Side-chain swaps in a nanobody against an Actinomycetota toxin

The surface this nanobody covered on its target, a toxin from Actinomycetota, was a stretch of beta sheet with its neighbouring loops and parts of two helices. It offered exposed strand backbone, aromatic and aliphatic side chains, and several charged groups. Every structure and every effect on binding described here came from computation, with nothing measured in an experiment.

The target sequence, possibly one domain of the toxin: MEPEIHPNALKHLSRGEVLQAWGSVAKCIMRESPQEPPRWLLVGWLDDGRDVELIAVETVSGWLVIHAMAPVQGKFAREIEAAERRSR

The starting nanobody, numbered sequentially along the chain: EVQLVESGGGLVQPGGSLTLSCAASGFRVSYSLMAWYRQAPGKKRELVAGINFFDNTHYMDSVKGRFTISRDNAKNSVYLQMNSLRAEDTAVYYCARLTYFSLDGAEAAHWGQGTLVTVSS

A model of the two together, with the target as the first chain:
């Protein structure tokens, strides 16, 4: 399912690049919050080999991507690494 | 409030089949990472099968080809079809909502109460 893309997610990547990363998501973290719907931290890939960090939220009809950045930044990478360590 | 309620466990003979169901509330399963785990007496709880919101599935090696995880978005439910059951499949089966899923591992945040499956001749 193709997501909606918030303009904030297009500050660094084109729509085509965001959609390419979305289609290649290999890792997912659900970040819960008591006051809002969960945010999903996702890792995808571009054809040029760069990894992409995405943040998405659930909507009534699908997904909204609210953040996209290539390559994956250090804070995001550490959260993924922490989840991986807990899962082993 | 997140709730997961398993059902469908019971006593079956080896070679038999069962379908486990997990009714979810407080979130949409279509936008979640869902899994079945099992725990036999004296053993650690182990991941049996998982499904992500892209419909990609994962199975532990010992159940691959015999078990199928699926979901019904209209009923907000997850299923485990278990075929060709063996004595070693005897366990309490738990539905779980995952906070992390990859080919390398999984982490669960929300668990059901479990449903007992006994495979006995």
């Amino acid at each position: 399912m193709e997501p909606e893309i918030h303009p904030n997610a297009l500050k660094h990547l084109s729509r085509g690049e965001v959609l390419q990363a979305w289609g290649s998501v290999a890792k997912c973290i659900m970040r819960e919050s008591p006051q809002e719907p969960p945010r999903w931290l996702l890792v995808g890939w571009l054809d040029d080999g760069r990894d992409v960090e995405l943040i998405a939220v659930e909507t009534v009809s699908g997904w909204l991507v609210i953040h996209a950045m290539a390559p994956v930044q250090g804070k995001f990478a550490r959260e993924i690494e922490a989840a991986e360590r807990r899962s082993r | 409030e997140v709730q997961l309620v398993e059902s469908g466990g019971g006593l079956v003979q080896p070679g038999g089949s069962l379908t486990l169901s997990c009714a979810a509330s407080g979130f949409r399963v279509s936008y979640s990472l869902m899994a079945w785990y099992r725990q036999a007496p004296g053993k650690k709880r182990e991941l049996v099968a998982g499904i992500n919101f892209f419909d990609n599935t994962h199975y532990m090696d010992s159940v691959k080809g015999r078990f199928t995880i699926s979901r019904d978005n209209a009923k907000n439910s997850v299923y485990l079809q278990m075929n060709s059951l063996r004595a070693e499949d005897t366990a309490v089966y738990y539905c779980a909502r995952l906070t992390y899923f990859s080919l390398d591992g999984a982490e669960a945040a929300h668990w059901g109460q479990g449903t007992l499956v006994t495979v006995s001749s």

Each design was made from the best one so far, which I call the parent sequence, and was compared with it. All swaps were in the binder.

When it came to Phe101 to Trp in CDR3, predicted binding got better. Phe101 had made a backbone-to-backbone hydrogen bond with target Cys28. Trp kept that bond and also packed against Ala26, Lys27 and Cys28 on the same target strand, probably because the larger indole covered more of it. A close approach between two acids, binder Asp104 and target Glu84, also disappeared. This design became the parent sequence.

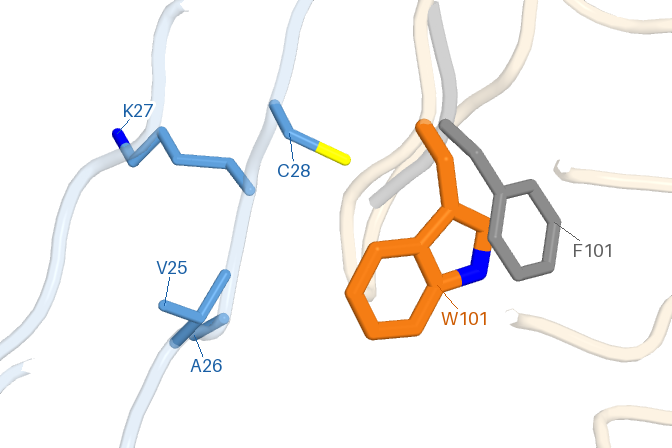
Phe101 to Trp beside target Val25 through Cys28, with the old side chain in gray, the new one in orange and target residues in blue. Dashes in these pictures mark polar contacts in a single prediction; the discussion ignores those that don't recur across predictions.

Phe53 to Leu in CDR2 left the nanobody a roughly equal binder in the prediction. Phe53 had rested against target Trp40, Leu42 and Trp63, and Leu kept both tryptophans while losing Leu42. A smaller hydrophobic side chain apparently served this patch about as well as a ring. The parent sequence stayed as it was.

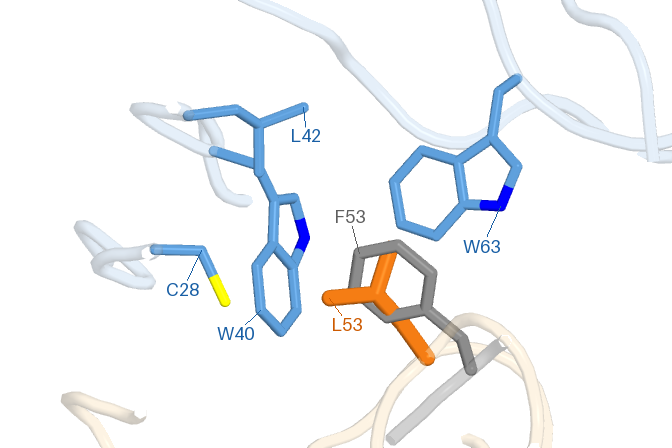
Phe53 to Leu, with target Cys28, Trp40, Leu42 and Trp63.

The model suggested that Thr99 to Asp in CDR3 left affinity far lower than before. Thr99 had paired its backbone with that of target Met30. The variant could not be placed reliably on the target, so there were no new contacts to read. Asp favours extended backbone less than beta-branched Thr does, which may have disturbed the pairing, and its charge may have been unwelcome near target Glu32.

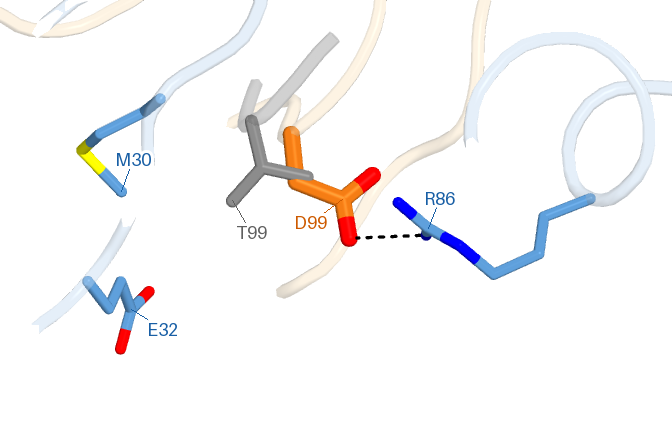
Thr99 to Asp, with target Met30, Glu32 and Arg86.

For Tyr100 to Asp, also in CDR3, the predicted call was a large reduction in binding. Tyr100 had bridged a strand and a helix of the target, lying against Ile29, Ala83, Glu84 and Ser87 and hydrogen bonding to Glu84. No dependable complex emerged with Asp, which presumably gave up that packing and set one carboxylate near another.

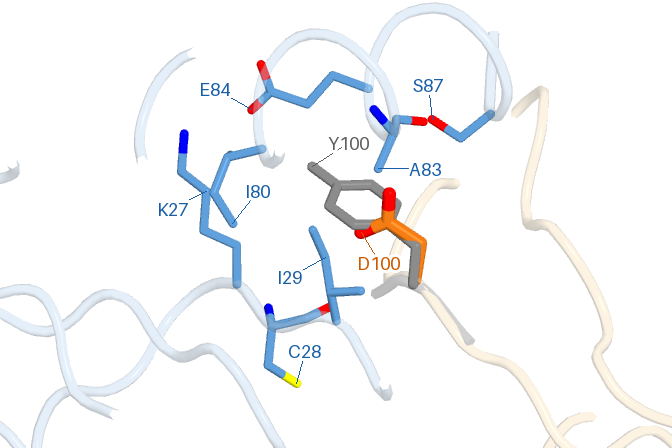
Tyr100 to Asp, laid onto the parent pose, with target Ile29, Ala83, Glu84 and Ser87.

The design pairing Arg28 to Thr in CDR1 with Leu98 to Ala in CDR3 was computed to be strongly affinity-reducing. Binder Arg28 had lain against target Glu58 and Val60, forming a salt bridge with Glu58 and hydrogen bonds to the backbone of Thr59 and Val60. Leu98 had only grazed target Met30. The variant's placement was uncertain. Short, neutral Thr could hardly replace Arg, but either swap may have contributed.

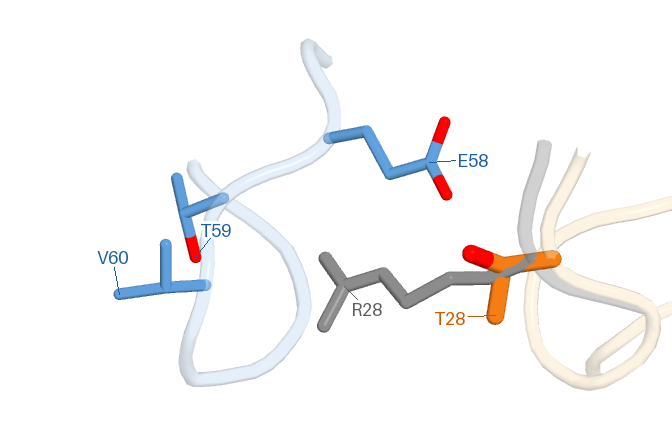
Arg28 to Thr, with target Glu58, Thr59 and Val60.

Arg28 to Thr together with Ser32 to Ala, both in CDR1, severely compromised predicted affinity. Binder Ser32 had made only glancing contact with target Trp40, and again there was no trustworthy bound structure. The repeat cast suspicion on losing Arg28 and its salt bridge, though that swap was not tested alone.

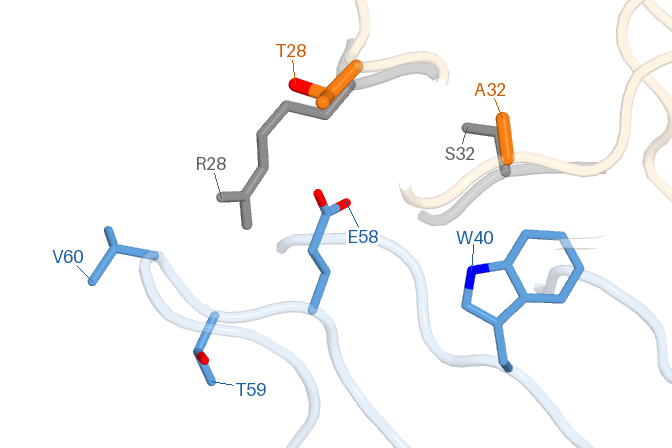
Arg28 to Thr and Ser32 to Ala, with target Trp40, Glu58, Thr59 and Val60.

With Trp101 to Pro, modelled binding got much worse. The model did not settle on a pose, but the chemistry suggested a reason. Proline has no backbone NH to donate and restricts the chain's shape, probably making it a poor fit for a position that paired with the backbone of target Cys28. It also removed the indole that had covered that strand.

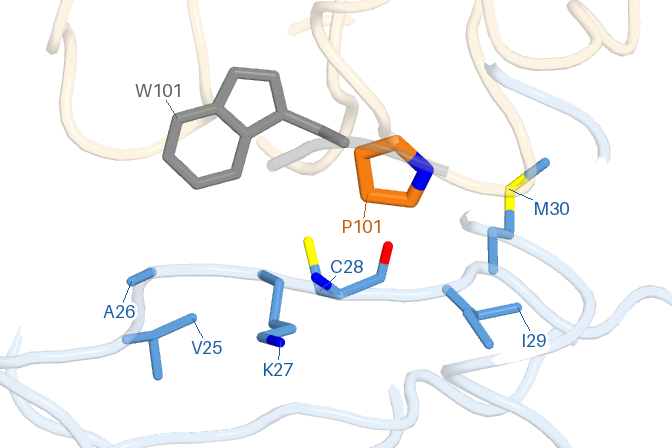
Trp101 to Pro, laid onto the parent pose, with target Val25 through Met30.

Combining Arg28 to Thr with Tyr100 to Arg left a far weaker predicted binder. This design altered both the CDR1 contact with target Glu58 and the CDR3 ring between target Ile29 and the helix. There was no reliable complex to inspect, and the loss could not be divided between the two swaps.

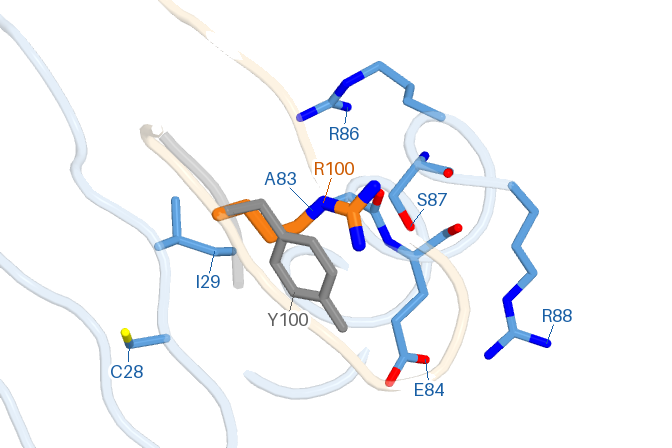
Tyr100 to Arg, laid onto the parent pose, with target Ile29, Ala83, Glu84 and Arg86.

According to the model, Arg97 to Gln plus Tyr100 to Val, both in CDR3, left affinity much lower. Arg97 had leaned on target Met30 and formed a salt bridge with target Glu32. Gln lacks that charge, while Val, although hydrophobic, has neither the reach nor the hydroxyl of Tyr. Either loss could have mattered, and the bound arrangement was unresolved.

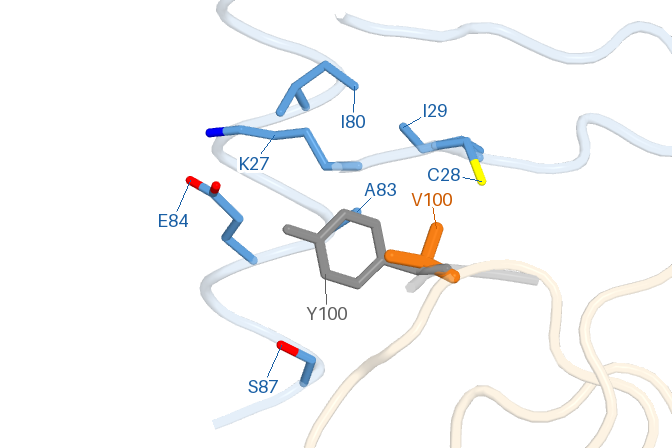
Tyr100 to Val, laid onto the parent pose, with target Ile29, Ala83, Glu84 and Ser87.

Next came Tyr31 to Asp in CDR1 with Asp104 to Gly in CDR3, and the prediction was sharply reduced binding. Tyr31 had nestled against target Glu58, Gly62 and Trp63, whereas Asp104 had no consistent partner on the target. The variant had no credible placement. An acid near Glu58 was a plausible problem, but Gly could also have loosened CDR3.

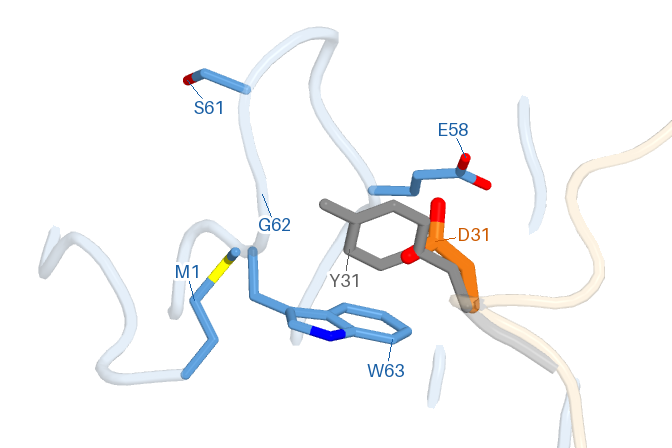
Tyr31 to Asp, laid onto the parent pose, with target Glu58, Ser61, Gly62 and Trp63.

Phe53 to Tyr in CDR2 with Tyr100 to Arg in CDR3 was modelled as a heavily affinity-reducing change. The first swap added a hydroxyl to the ring that had faced target Trp40, Leu42 and Trp63, and burying a polar group without a partner can be costly. The second took away the ring beside target Ile29 and Ala83. The complex was too uncertain to show whether one or both were responsible.

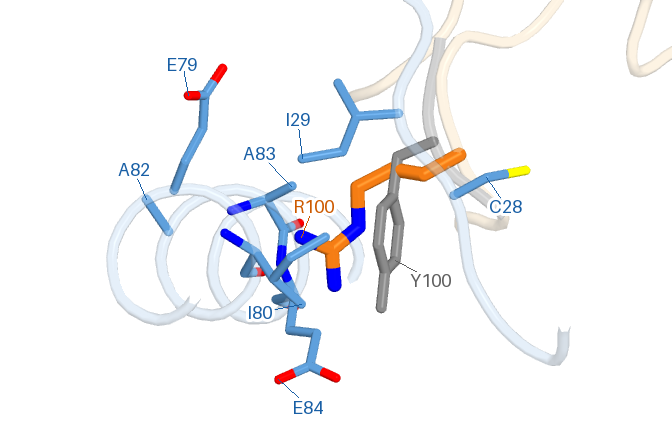
Tyr100 to Arg, laid onto the parent pose, with target Ile29, Ile80, Ala83 and Glu84.

Arg28 to Gly in CDR1 with Arg97 to Tyr in CDR3 badly compromised computed affinity. The arginines had formed salt bridges with target Glu58 and Glu32, respectively, and neither replacement carried a charge. Poorer charge matching was a reasonable guess, though no firm pose was available to support it.

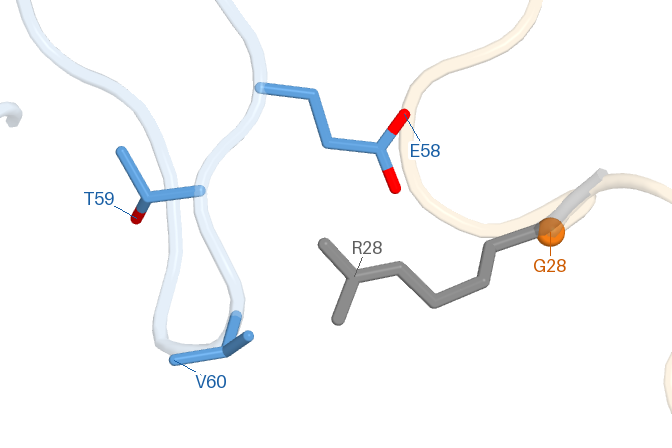
Arg28 to Gly, laid onto the parent pose, with target Glu58, Thr59 and Val60.

As for Tyr31 to Thr in CDR1 alongside Ala106 to Pro in CDR3, predicted binding got far worse. Thr was probably too short to span target Glu58, Gly62 and Trp63 as the ring had. Ala106 had only brushed target Ser87, but a proline there could have reshaped CDR3. The new contacts could not be established, so both explanations stayed open.

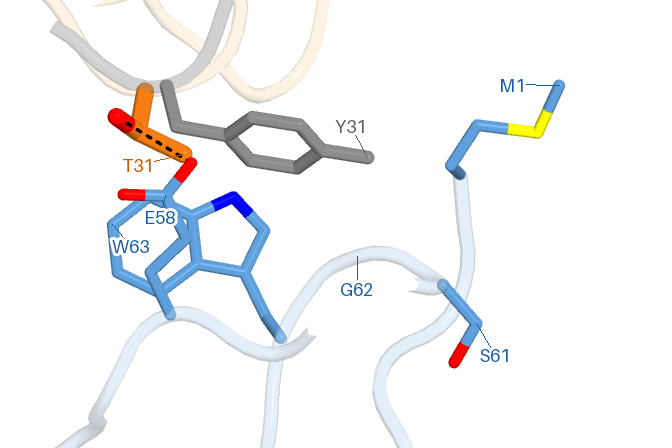
Tyr31 to Thr, with target Glu58, Ser61, Gly62 and Trp63.

Tyr100 to Arg on its own left the nanobody a much weaker binder in the model. Arg might have seemed a natural partner for target Glu84, yet no convincing complex formed. Together with the Asp result, this suggested that the space between target Ile29 and the helix suited a broad, neutral ring better than a charge of either sign. This swap alone could also have accounted for the two earlier pairs containing it, so those said little about Arg28 to Thr or Phe53 to Tyr.

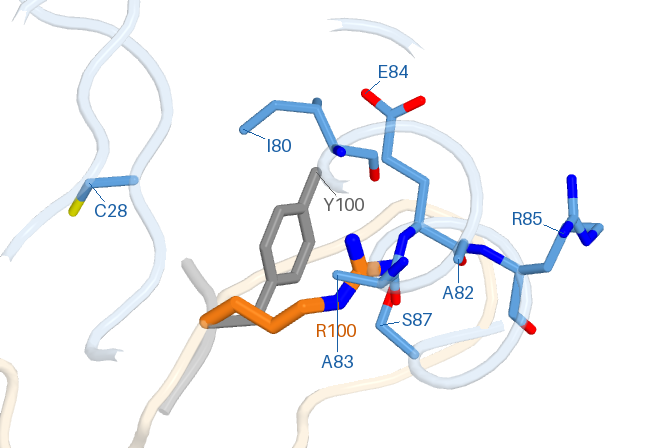
Tyr100 to Arg, laid onto the parent pose, with target Cys28, Ala83, Glu84 and Ser87.

The model indicated that Arg28 to Ala in CDR1 with Gly105 to Tyr in CDR3 left affinity far below that of the parent sequence. Ala has no side-chain groups to replace the bonds Arg had made to target Glu58, Thr59 and Val60. Gly105 had been at the edge of contact with target Ser87, where a bulky ring could have crowded the helix or strained the binder's loop. The variant's position on the target was unclear, and neither swap could be singled out.

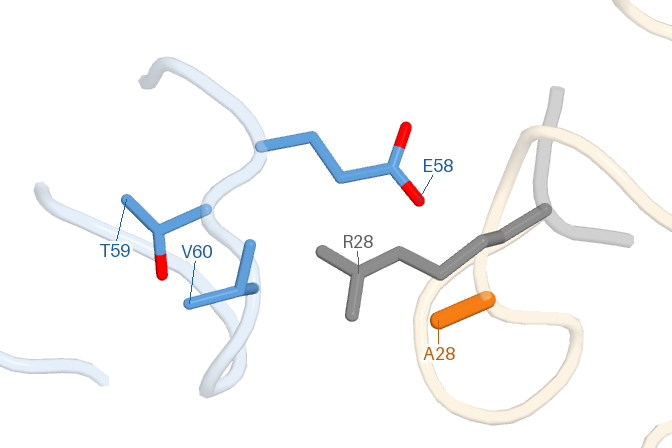
Arg28 to Ala, with target Glu58, Thr59 and Val60.

For Asn52 to Asp with Phe53 to Leu, neighbours in CDR2, the predicted call was greatly enhanced binding. Neither Asn nor Asp at position 52 made a lasting contact with the target, and Leu53 again kept target Trp40 and Trp63 while losing Leu42. Elsewhere, binder Tyr31 gained a hydrogen bond to the backbone of target Ser61. Arg28 stopped packing against target Glu58 but kept the salt bridge, and Trp101 lost its packing with target Ala26.

Since Phe53 to Leu alone had been about neutral, the gain pointed to Asp52, either by itself or in combination with Leu53. The small shifts in contacts did not explain so large an effect. This design became the parent sequence, carrying Asp52, Leu53 and Trp101.

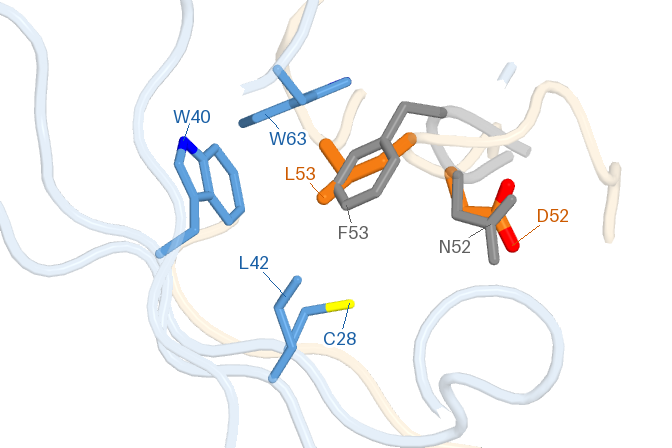
Phe53 to Leu and Asn52 to Asp, with target Cys28, Trp40, Leu42 and Trp63.

In the modelled complex, Leu33 to Ala in CDR1 with Glu107 to Asp in CDR3 was an affinity-reducing change. Leu33 had sat against target Cys28 and Trp40, which Ala scarcely reached. Asp107 kept the packing and salt bridge that Glu had made with target Arg86 and added contact with Ser87. Binder Leu53 now touched target Cys28 and binder Arg28 lay against target Glu58 again, while Tyr31 lost its bond to target Ser61. The missing hydrophobic bulk at position 33 seemed the likelier cause, although the swaps were not separated. The parent sequence was kept.

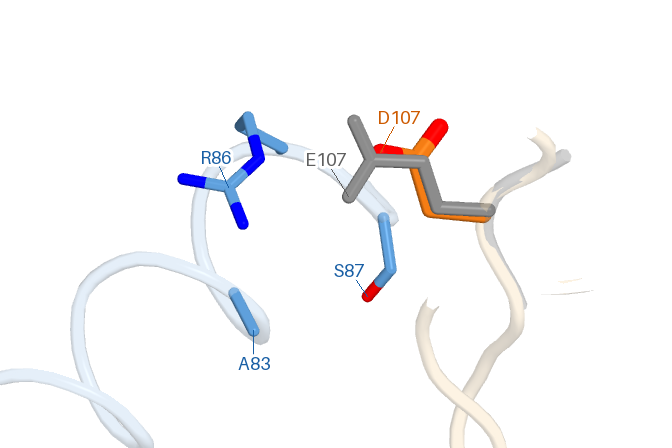
Glu107 to Asp, with target Ala83, Arg86 and Ser87.

The Phe54 to Asn swap in CDR2 greatly compromised predicted affinity. Phe54 had covered target Trp22 and Val25, whereas Asn only skimmed Met1 and Trp22. Binder Tyr31 also lost its hydrogen bonds to the backbone of target Ser61 and Gly62, although Arg28 regained packing with target Glu58. A small polar amide was probably a poor match for this hydrophobic patch, and losing the ring may have shifted how CDR1 sat as well.

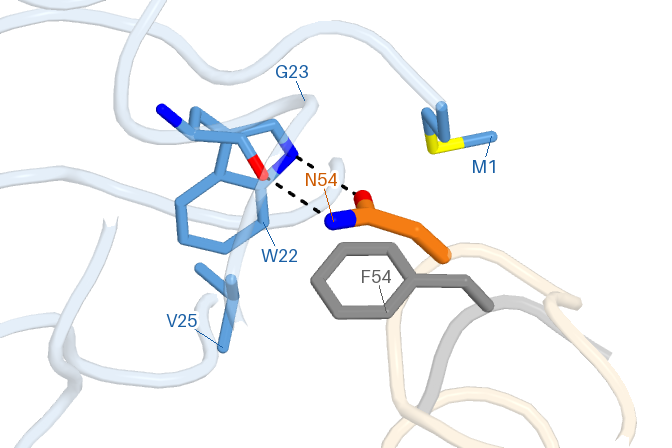
Phe54 to Asn, with target Met1, Trp22, Gly23 and Val25.

The best design overall carried Asn52 to Asp, Phe53 to Leu and Phe101 to Trp. It ranked far above the starting nanobody, and its interface was predicted with confidence.

Its sequence: EVQLVESGGGLVQPGGSLTLSCAASGFRVSYSLMAWYRQAPGKKRELVAGIDLFDNTHYMDSVKGRFTISRDNAKNSVYLQMNSLRAEDTAVYYCARLTYWSLDGAEAAHWGQGTLVTVSS

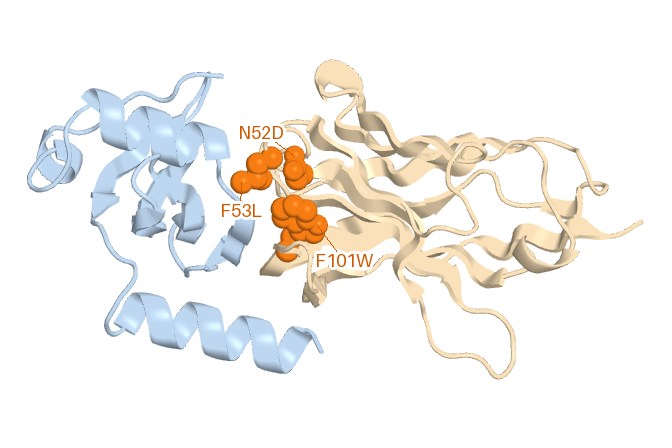
The whole final complex, with the target in pale blue, the binder in pale orange and the side chains that differ from the start as orange spheres.

At the centre of this site, the predictions favoured a CDR3 that ran alongside the target strand, with binder Thr99 and Trp101 bonded through their backbones to target Met30 and Cys28. Position 99 suited Thr far better than Asp, and position 101 preferred Trp to Phe and did very poorly with Pro. Between them, position 100 favoured Tyr, whose ring lay between target Ile29 and the helix and which hydrogen bonded to Glu84. Asp and Arg were each very costly there on their own.

In CDR2, the predictions favoured hydrophobic side chains facing the target's tryptophans: Phe54 against Trp22 and Val25, and Leu or Phe at position 53 against Trp40 and Trp63. The preferred combination put Asp52 beside Leu53, even though the acid had no steady partner on the target.

The remaining preferences were less certain because they rested on paired swaps. They pointed to keeping binder Arg28 for target Glu58 and the adjoining loop backbone, Tyr31 for that loop and target Trp63, and Leu33 for target Cys28 and Trp40. Arg97 also seemed worth keeping against target Met30, though its salt bridge with Glu32 was absent from the final model, and either acid at position 107 could reach target Arg86. Overall, the predictions argued against shrinking the hydrophobic contacts, putting charge at position 99 or 100, and placing proline where the binder's backbone paired with the target's.